Antibody variants against a Sulfolobaceae Rieske domain-containing protein

The target, a Rieske domain-containing protein from Sulfolobaceae: MLTFTQINGYPVMVYNKDGINYYWLAGCPHKKRPLNDAKVYDDKIECPFHHAVFSLISGELLTPPKSKTPCINCKLVRIIVSNDKISFEGEPFIPQLPDKKS

The starting antibody Fv: VH: EVQLVQSGAEVKKPGSSVKVSCKASGGIFSNFNISWVRQAPGQGLEWMGVIYLSRGTTNYAQKFQGRVTITADESTSTAYMELSSLRSEDTAVYYCARARPPNSVLDYWGQGTLVTVSS VL: NFMLTQPHSVSESPGKTVTISCTRSSGNIERQLVQWYQQRPGSAPTTVIYENNKRPSGVPDRFSGSIDSSSNSASLTISGLKTEDEADYYCQSYEFLSNALVFGGGTKLTVL

Structure prediction before any mutation:
């Protein structure tokens, strides 16, 4: 079960499997797009913009994005929460929708 | 253990500004997220904005964009909310409230500050 | 943007059970976490439910929260009503893209 929340202004997705919570930045590392509308199945999340697929357990890329732009070091940013602090595995970002030009 | 103590009640004229303070004690202030929420007499809660102290950034409700400024002074562990171009409908109790990671909930609230806008 | 709609008031007798609804006008309620706040007259709000169904320390287990995806709503249920439960109750959720906090309009609970 995947839910979305906010920690320190970062959008976070929480994947609960068998009572274990996996905390991820709610953004696709490919082009820093939001994942709040992403398809979720079989412990995986599929980005709705370029269809990269990531494991919600390991954060690893399982299917590369359908795009001419490569995804370098492509994995979900893990959120680690400890004693009133958060830290990241990877570089955090604030996801953004693409610019709308009609 | 965390306490938020706000400045006292204020009476203001239309067109002026008000700056309400929120002094925190307990916890590590630089890790706080401080939201401001107001409540007009007999009305519900209305979120105005937040400052994320760990990042030094703000996020304002669209309704208040351009009129509200949220700041903080880490040396005094104090957050501030300034509302400009006051109107009578800005008469309300103004609360500061804190969320601590990993909890995104507003778990500690100040006592509230009544701001009355009248001519 | 979206609204959270609550009934303006509910009432019930001591010892009974009341449920306060919170309906989200757009987007899926199950995708954004819901909090519930209690505000007694003359006091600042306090949290009674967070993350849909969790209770802070010190909140009695007769307070419970739930989500109903089919009606796109959250509910606060208070069993074994006590006169001290008489208060205003607000639900709250998030607008994901703007990160804005959105409160419901509030429900006045009267314990008769």
């Amino acid at each position: 079960m995947l839910t979305f929340t906010q920690i320190n202004g970062y959008p976070v997705m929480v994947y609960n499997k068998d009572g274990i919570n996996y905390y991820w930045l709610a953004g696709c590392p490919h082009k820093k797009r939001p994942l709040n509308d992403a398809k979720v199945y079989d412990d995986k999340i599929e980005c709705p913009f370029h269809h990269a697929v990531f494991s919600l357990i390991s954060g690893e890329l399982l299917t590369p994005p359908k795009s001419k732009t490569p995804c370098i070091n492509c994995k979900l940013v893990r959120i680690i929460v400890s004693n009133d602090k958060i830290s990241f595995e990877g570089e955090p970002f604030i996801p953004q929708l693409p610019d709308k030009k009609s | 253990e965390v306490q938020l103590v706000q400045s006292g009640a204020e009476v203001k004229k239309p067109g002026s500004s008000v700056k309400v303070s929120c002094k925190a004690s307990g916890g590590i202030f630089s890790n706080f997220n401080i939201s401001w929420v107001r409540q007009a007499p007999g009305q519900g809660l209305e979120w105005m904005g937040v400052i994320y102290l760990s990042r030094g950034t703000t996020n304002y409700a669209q309704k208040f964009q351009g009129r509200v400024t949220i700041t903080a002074d880490e040396s005094t562990s104090t957050a501030y909310m300034e509302l400009s171009s006051l109107r009578s409908e800005d008469t309300a109790v103004y609360y500061c409230a804190r969320a601590r990671p990993p909890n995104s909930v507003l778990d500690y609230w100040g006592q509230g500050t009544l701001v009355t806008v009248s001519s | 943007n979206f609204m959270l709609t609550q009934p303006h008031s509910v009432s019930e007798s001591p010892g009974k059970t009341v449920t306060i609804s919170c309906t989200r006008s757009s987007g899926n309620i199950e995708r954004q976490l819901v909090q519930w706040y209690q505000q007694r007259p003359g006091s600042a709000p306090t949290t009674v439910i967070y993350e849909n169904n969790k209770r802070p320390s010190g909140v009695p287990d007769r307070f419970s929260g739930s989500i109903d995806s089919s009606s796109n709503s959250a509910s606060l249920t208070i069993s074994g009503l006590k006169t001290e439960d008489e208060a205003d109750y607000y639900c709250q959720s998030y607008e994901f893209l703007s990160n804005a906090l959105v409160f419901g309009g509030g429900t006045k609970l009267t314990v008769l």

The site follows the target's N-terminal strand from Met1 to Ile7, turns through Asn8 and Gly9, and includes a mostly nonpolar patch formed by Phe4, Pro11, Ala26, Pro34 and Asn36. The heavy chain (HC) sits around the turn, and the light chain (LC) covers the strand and patch. Binder residues carry these prefixes and are numbered sequentially along each chain. None of these antibodies has been made or assayed; structures and outcomes alike are predictions.

The first trial swaps HC Ser54 to Tyr, HC Arg100 to Lys, LC Phe96 to Trp and LC Asn99 to Asp. On the target, the serine grazes Asn8, the arginine forms a salt bridge with Asp84, the phenylalanine covers the patch and the asparagine hydrogen-bonds to Gln6. The variant scores below the start. It cannot be placed reliably, so contacts offer no explanation.

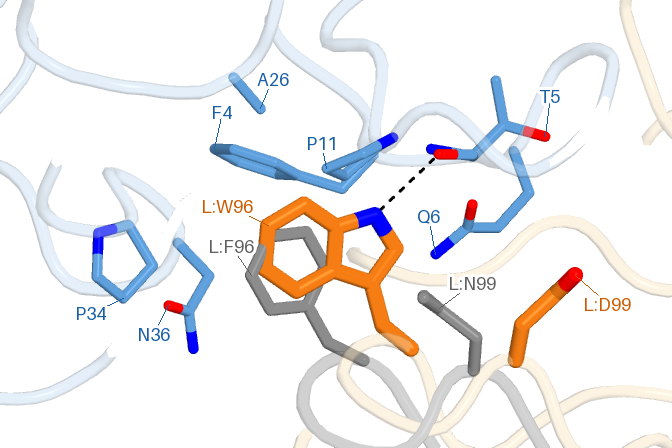
LC Phe96 to Trp and LC Asn99 to Asp near target Phe4 and Gln6, with old side chains gray, new ones orange and target residues blue. Throughout, dashed lines are the polar contacts of just the one model drawn; a bond that most other predictions lack is treated as absent in the text.

The next trial changes HC Tyr52 to Asn and HC Arg100 to Lys. The CDR-H2 tyrosine lies against the turn and hydrogen-bonds to target Gln6, while the arginine pairs with target Asp84. The prediction is about level, and the start stays. The asparagine only skims the turn and the lysine finds no lasting partner, suggesting that neither original contact contributes much here.

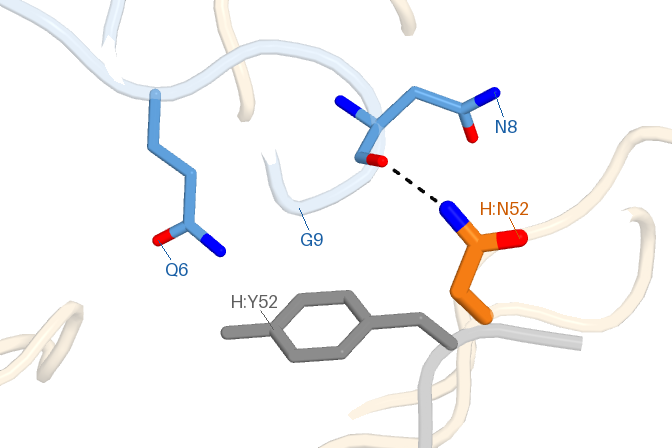
HC Tyr52 to Asn beside target Gln6, Asn8 and Gly9.

HC Asn31 to Asp comes with LC Leu97 to Ile. The asparagine brushes target Asp84 and Lys85, and the leucine meets target Leu97. Again the result is about even, and neither swap is kept. The aspartate rests against target Lys85 and the isoleucine adds target Pro34, but LC Phe96 loses that proline, so gains and losses may cancel.

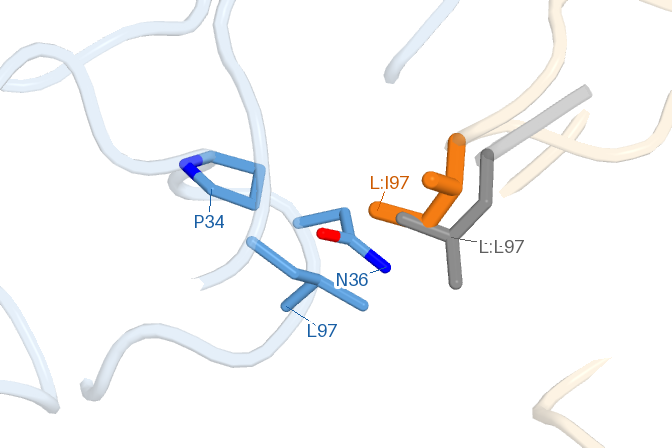
LC Leu97 to Ile near target Pro34 and Leu97.

In CDR-H3, HC Arg100 to Lys is paired with HC Pro102 to Leu, replacing the partners of target Asp84 and Val81. This comes out ahead in the prediction and becomes the running best. The salt bridge goes, the leucine settles against target Ile7, and HC Pro101 and HC Asn103 form main-chain hydrogen bonds with target Asn8 and Gln6. Removing the proline may free the loop to pair with the strand, though neither swap is tested alone.

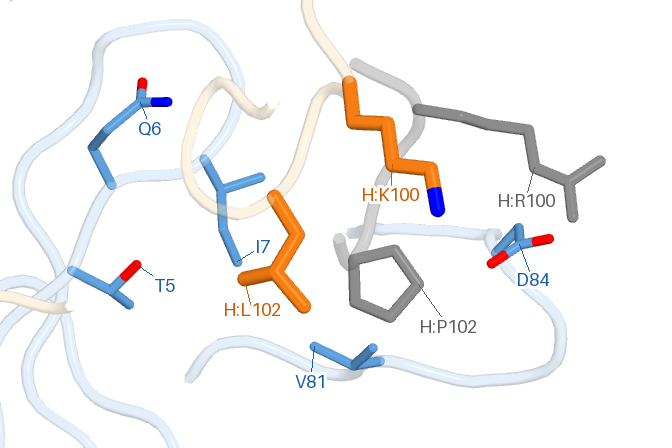
HC Pro102 to Leu and HC Arg100 to Lys near target Ile7, Val81 and Asp84.

Next come HC Asn103 to Gly, LC Leu33 to Phe, LC Leu97 to Phe and LC Asn99 to Ser. In that order, the old residues bond to target Thr5 and Gln6, graze target Phe4 and Thr5, touch target Pro34 and Leu97, and contact target Gln6 and Gly9. The set scores above the running best and is carried forward. The glycine keeps the backbone bond to target Gln6, which the serine's backbone also engages. LC Phe33 covers target Thr3 and Thr5, and LC Phe97 adds target Asn36. Fuller coverage of the strand plausibly helps, but the credit belongs to the group.

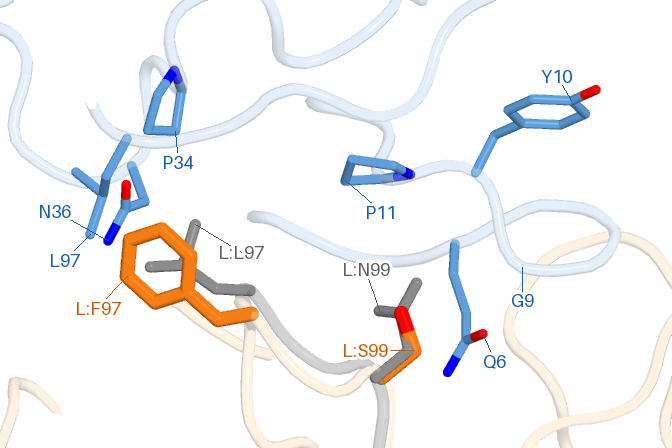
LC Leu97 to Phe and LC Asn99 to Ser near target Gln6, Pro34 and Asn36.

In CDR-L1, the swaps are LC Arg31 to His and LC Phe33 to Ser. The arginine lies against target Phe4 and bonds to its backbone; the ring spans target Thr3 and Thr5. The pair falls behind in the prediction. Histidine still touches target Phe4 but loses the bond, and serine makes no consistent contact, probably loosening the modelled hold on the strand.

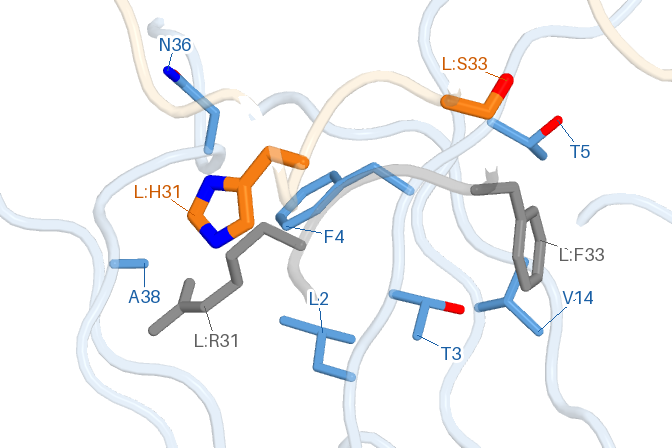
LC Arg31 to His and LC Phe33 to Ser along target Thr3, Phe4 and Thr5.

HC Tyr52 to Leu and LC Phe96 to Asn replace the rings on the turn and the patch. This variant scores far below the running best. The leucine hardly reaches the turn, and the asparagine merely brushes target Asn36. Since losing HC Tyr52 is tolerated earlier, the likelier cause is a small polar side chain leaving the nonpolar patch uncovered.

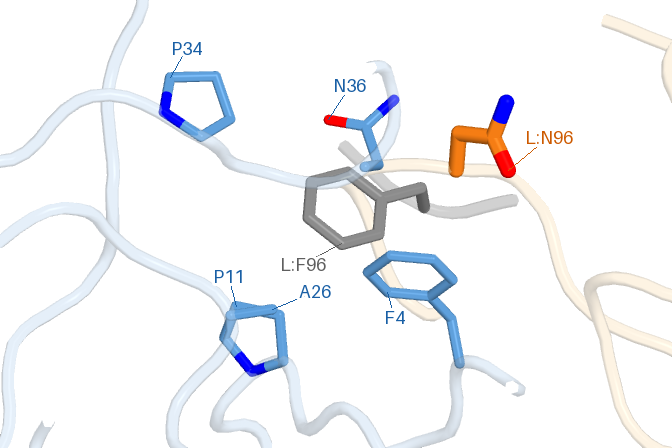
LC Phe96 to Asn facing target Phe4, Pro11, Ala26, Pro34 and Asn36.

Another trial combines HC Asn33 to His, HC Ser104 to Tyr, LC Arg31 to Trp and LC Phe33 to Thr. The heavy-chain originals hydrogen-bond to target Asn8 and Gln6, and the light-chain ones line target Thr3 through Thr5. It comes out far behind in the prediction. No dependable placement emerges, so crowding by the new rings is only a guess.

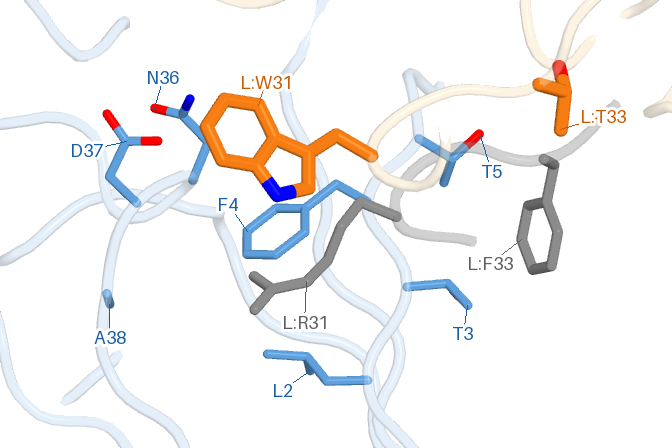
LC Arg31 to Trp and LC Phe33 to Thr near target Thr3, Phe4 and Thr5.

HC Tyr52 to Phe and HC Pro101 to Ala, both contacting the turn, are tried with LC Phe33 to Met on the strand and LC Phe96 to Val on the patch. The result scores below the running best. Both heavy-chain replacements preserve their contacts, but methionine only skims the strand, and valine keeps just target Phe4 and Pro11. Thinner light-chain packing seems the likely cost.

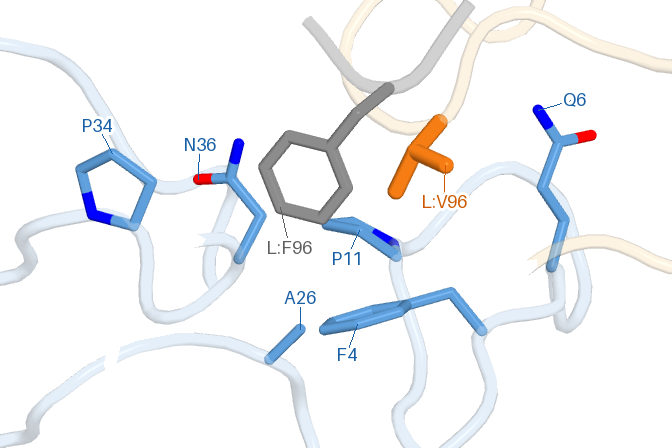
LC Phe96 to Val near target Phe4, Pro11 and Ala26.

LC Arg31 to Lys and LC Phe97 to Leu alter the partner of target Phe4 and the ring against target Pro34, Asn36 and Leu97. The prediction hardly moves, and the running best stands. Lysine retains the backbone bond and adds a salt bridge to target Asp37, while leucine meets target Pro34, Pro95 and Leu97. Both appear to be adequate substitutes.

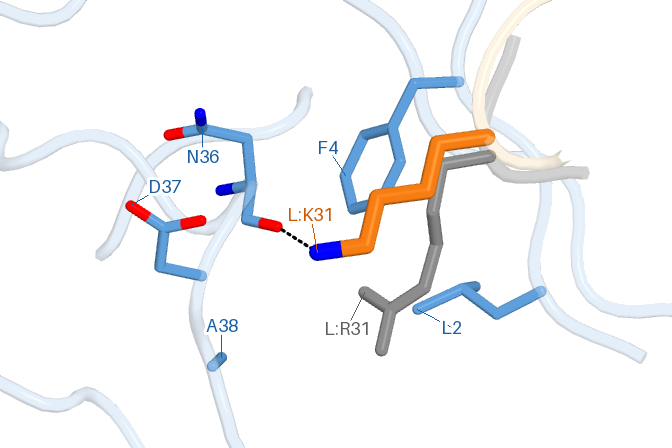
LC Arg31 to Lys near target Phe4, Asn36 and Asp37.

LC Phe97 to Leu is then paired with LC Gln32 to Ser. The ring has the same neighbours as before, and the glutamine lightly touches target Thr3 and Phe4. Scoring above the running best, this variant takes its place. Serine is just as peripheral, leucine keeps target Pro34 and Leu97, and HC Ser104 and LC Ser99 lose bonds to target Gln6. The contacts do not explain the gain.

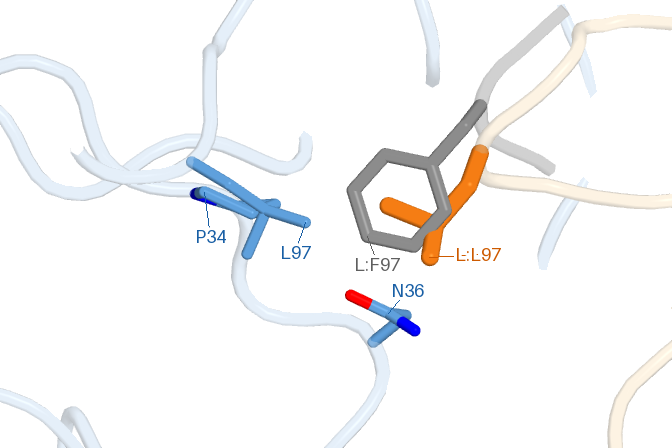
LC Phe97 to Leu beside target Pro34, Asn36 and Leu97.

The following trial takes HC Ser54 to Lys, HC Arg55 to Leu, LC Ser32 to Gly and LC Phe96 to Leu. Both heavy-chain originals hydrogen-bond to target Asn8, and the arginine also touches target Tyr10; the light-chain serine grazes the strand and the ring fills the patch. The prediction puts it far behind. Those bonds disappear, as does the contact with target Tyr10, and LC Leu96 misses target Ala26 and Pro34. Losses at the turn and patch probably add up.

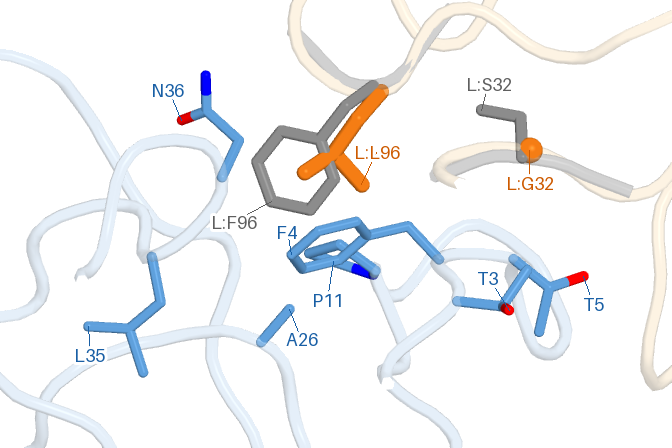
LC Phe96 to Leu and LC Ser32 to Gly near target Thr3, Phe4 and Pro11.

HC Arg55 to Ile comes with HC Leu102 to Tyr, HC Gly103 to His and LC Tyr94 to Phe. Their respective target partners are Asn8 and Tyr10, Ile7 and Val81, the Gln6 backbone, and Thr5 and Gln6. This scores far below the running best. The new tyrosine and phenylalanine maintain their packing, but isoleucine and histidine lose the hydrogen bonds to the target's backbone. Glycine may allow a close approach that histidine's bulk prevents, although asparagine makes that bond earlier.

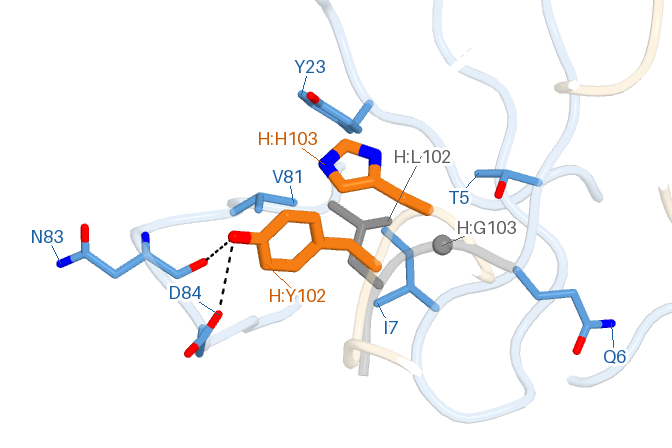
HC Leu102 to Tyr and HC Gly103 to His near target Gln6, Ile7 and Val81.

HC Arg55 to Leu is combined with LC Phe33 to Pro, LC Tyr94 to Pro and LC Leu97 to Tyr. The arginine holds the turn, both rings lie along the strand, and the leucine touches target Pro34 and Leu97. The variant lands far behind in the prediction. The antibody shifts, the prolines scarcely reach the strand, and LC Arg31 loses its backbone bond to target Phe4. The new tyrosine bonds to target Asn36, apparently too little to offset loops that the prolines may distort.

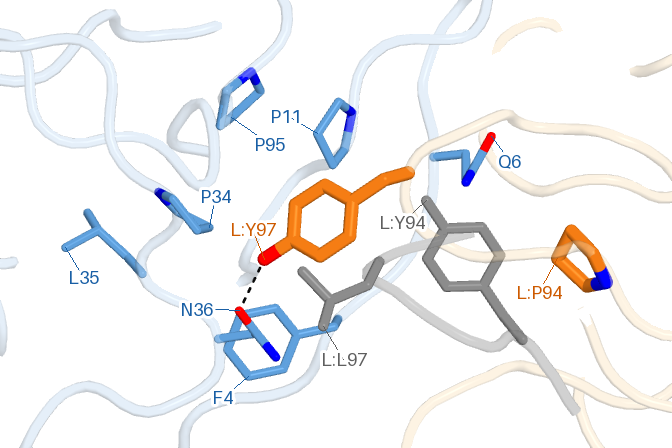
LC Leu97 to Tyr and LC Tyr94 to Pro near target Gln6, Pro34 and Asn36.

HC Ser54 to Gln and HC Arg55 to Tyr replace hydrogen-bond partners of target Asn8. With them go HC Ser104 to Tyr, where serine brushes target Thr5, and LC Phe96 to Asn on the patch. Together they score far below the running best. Glutamine keeps its bond and both tyrosines find packing, but the arginine's bond is gone and asparagine largely vacates the patch. As in the other LC Asn96 variant, that vacancy is a plausible cause.

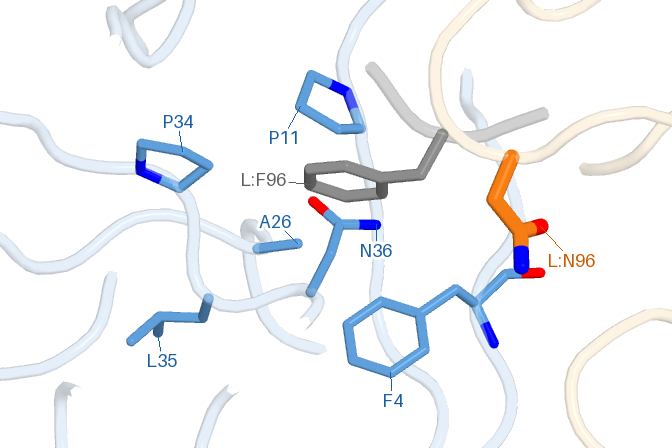
LC Phe96 to Asn near target Phe4, Pro11 and Asn36.

HC Asn33 to His and HC Pro101 to Phe also change residues bonded to target Asn8, the proline through its backbone. The pair comes out far behind in the prediction. Histidine keeps a hydrogen bond, and phenylalanine spreads over target Ile7, Asn8 and Asp84 through Ile86, but the main-chain bond is lost. Added bulk may disturb the fit around the turn.

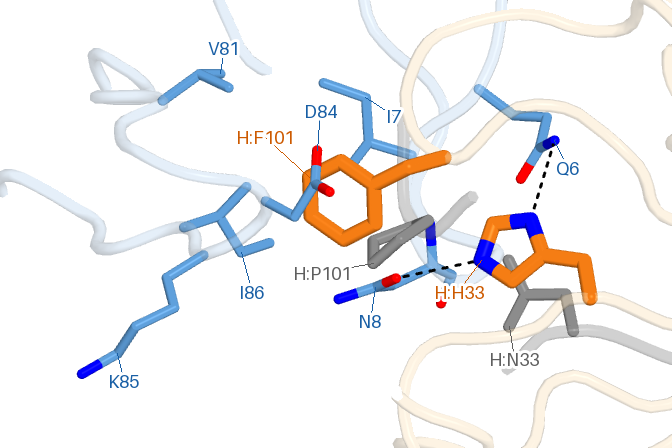
HC Pro101 to Phe and HC Asn33 to His near target Ile7, Asn8 and Asp84.

The best design overall carries HC Lys100, HC Leu102, HC Gly103, LC Ser32, LC Phe33 and LC Ser99, with LC Leu97 restored, and scores far above the start.

Its sequence: VH: EVQLVQSGAEVKKPGSSVKVSCKASGGIFSNFNISWVRQAPGQGLEWMGVIYLSRGTTNYAQKFQGRVTITADESTSTAYMELSSLRSEDTAVYYCARAKPLGSVLDYWGQGTLVTVSS VL: NFMLTQPHSVSESPGKTVTISCTRSSGNIERSFVQWYQQRPGSAPTTVIYENNKRPSGVPDRFSGSIDSSSNSASLTISGLKTEDEADYYCQSYEFLSSALVFGGGTKLTVL

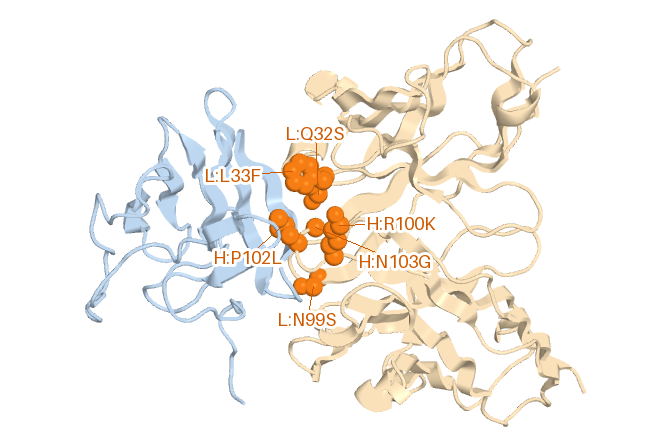
The final complex, with the target pale blue, the binder pale orange and side chains that differ from the start as orange spheres.

The predictions favor a binder that pairs with the backbone of the target's N-terminal strand and covers the neighbouring patch. Main-chain bonds link LC Arg31, HC Gly103 and HC Pro101 to target Phe4, Gln6 and Asn8. The first position suits a long basic side chain, arginine or lysine, and the others suit compact ones. Nonpolar packing comes from LC Phe96 on the patch, LC Phe33 and LC Tyr94 on the strand, HC Leu102 against target Ile7 and Val81, and the more permissive LC Leu97. Around target Asn8, the preference is for hydrogen-bonding residues: HC Asn33, HC Ser54 and HC Arg55.

Because the swaps come in groups, individual preferences remain inferences. Still, the predictions argue against shrinking LC Phe96 or LC Phe33 or making them polar, replacing HC Pro101 or HC Gly103 with bulky rings, putting prolines where the light chain meets the strand, and giving up hydrogen bonds at the turn. The salt bridge to target Asp84 appears dispensable.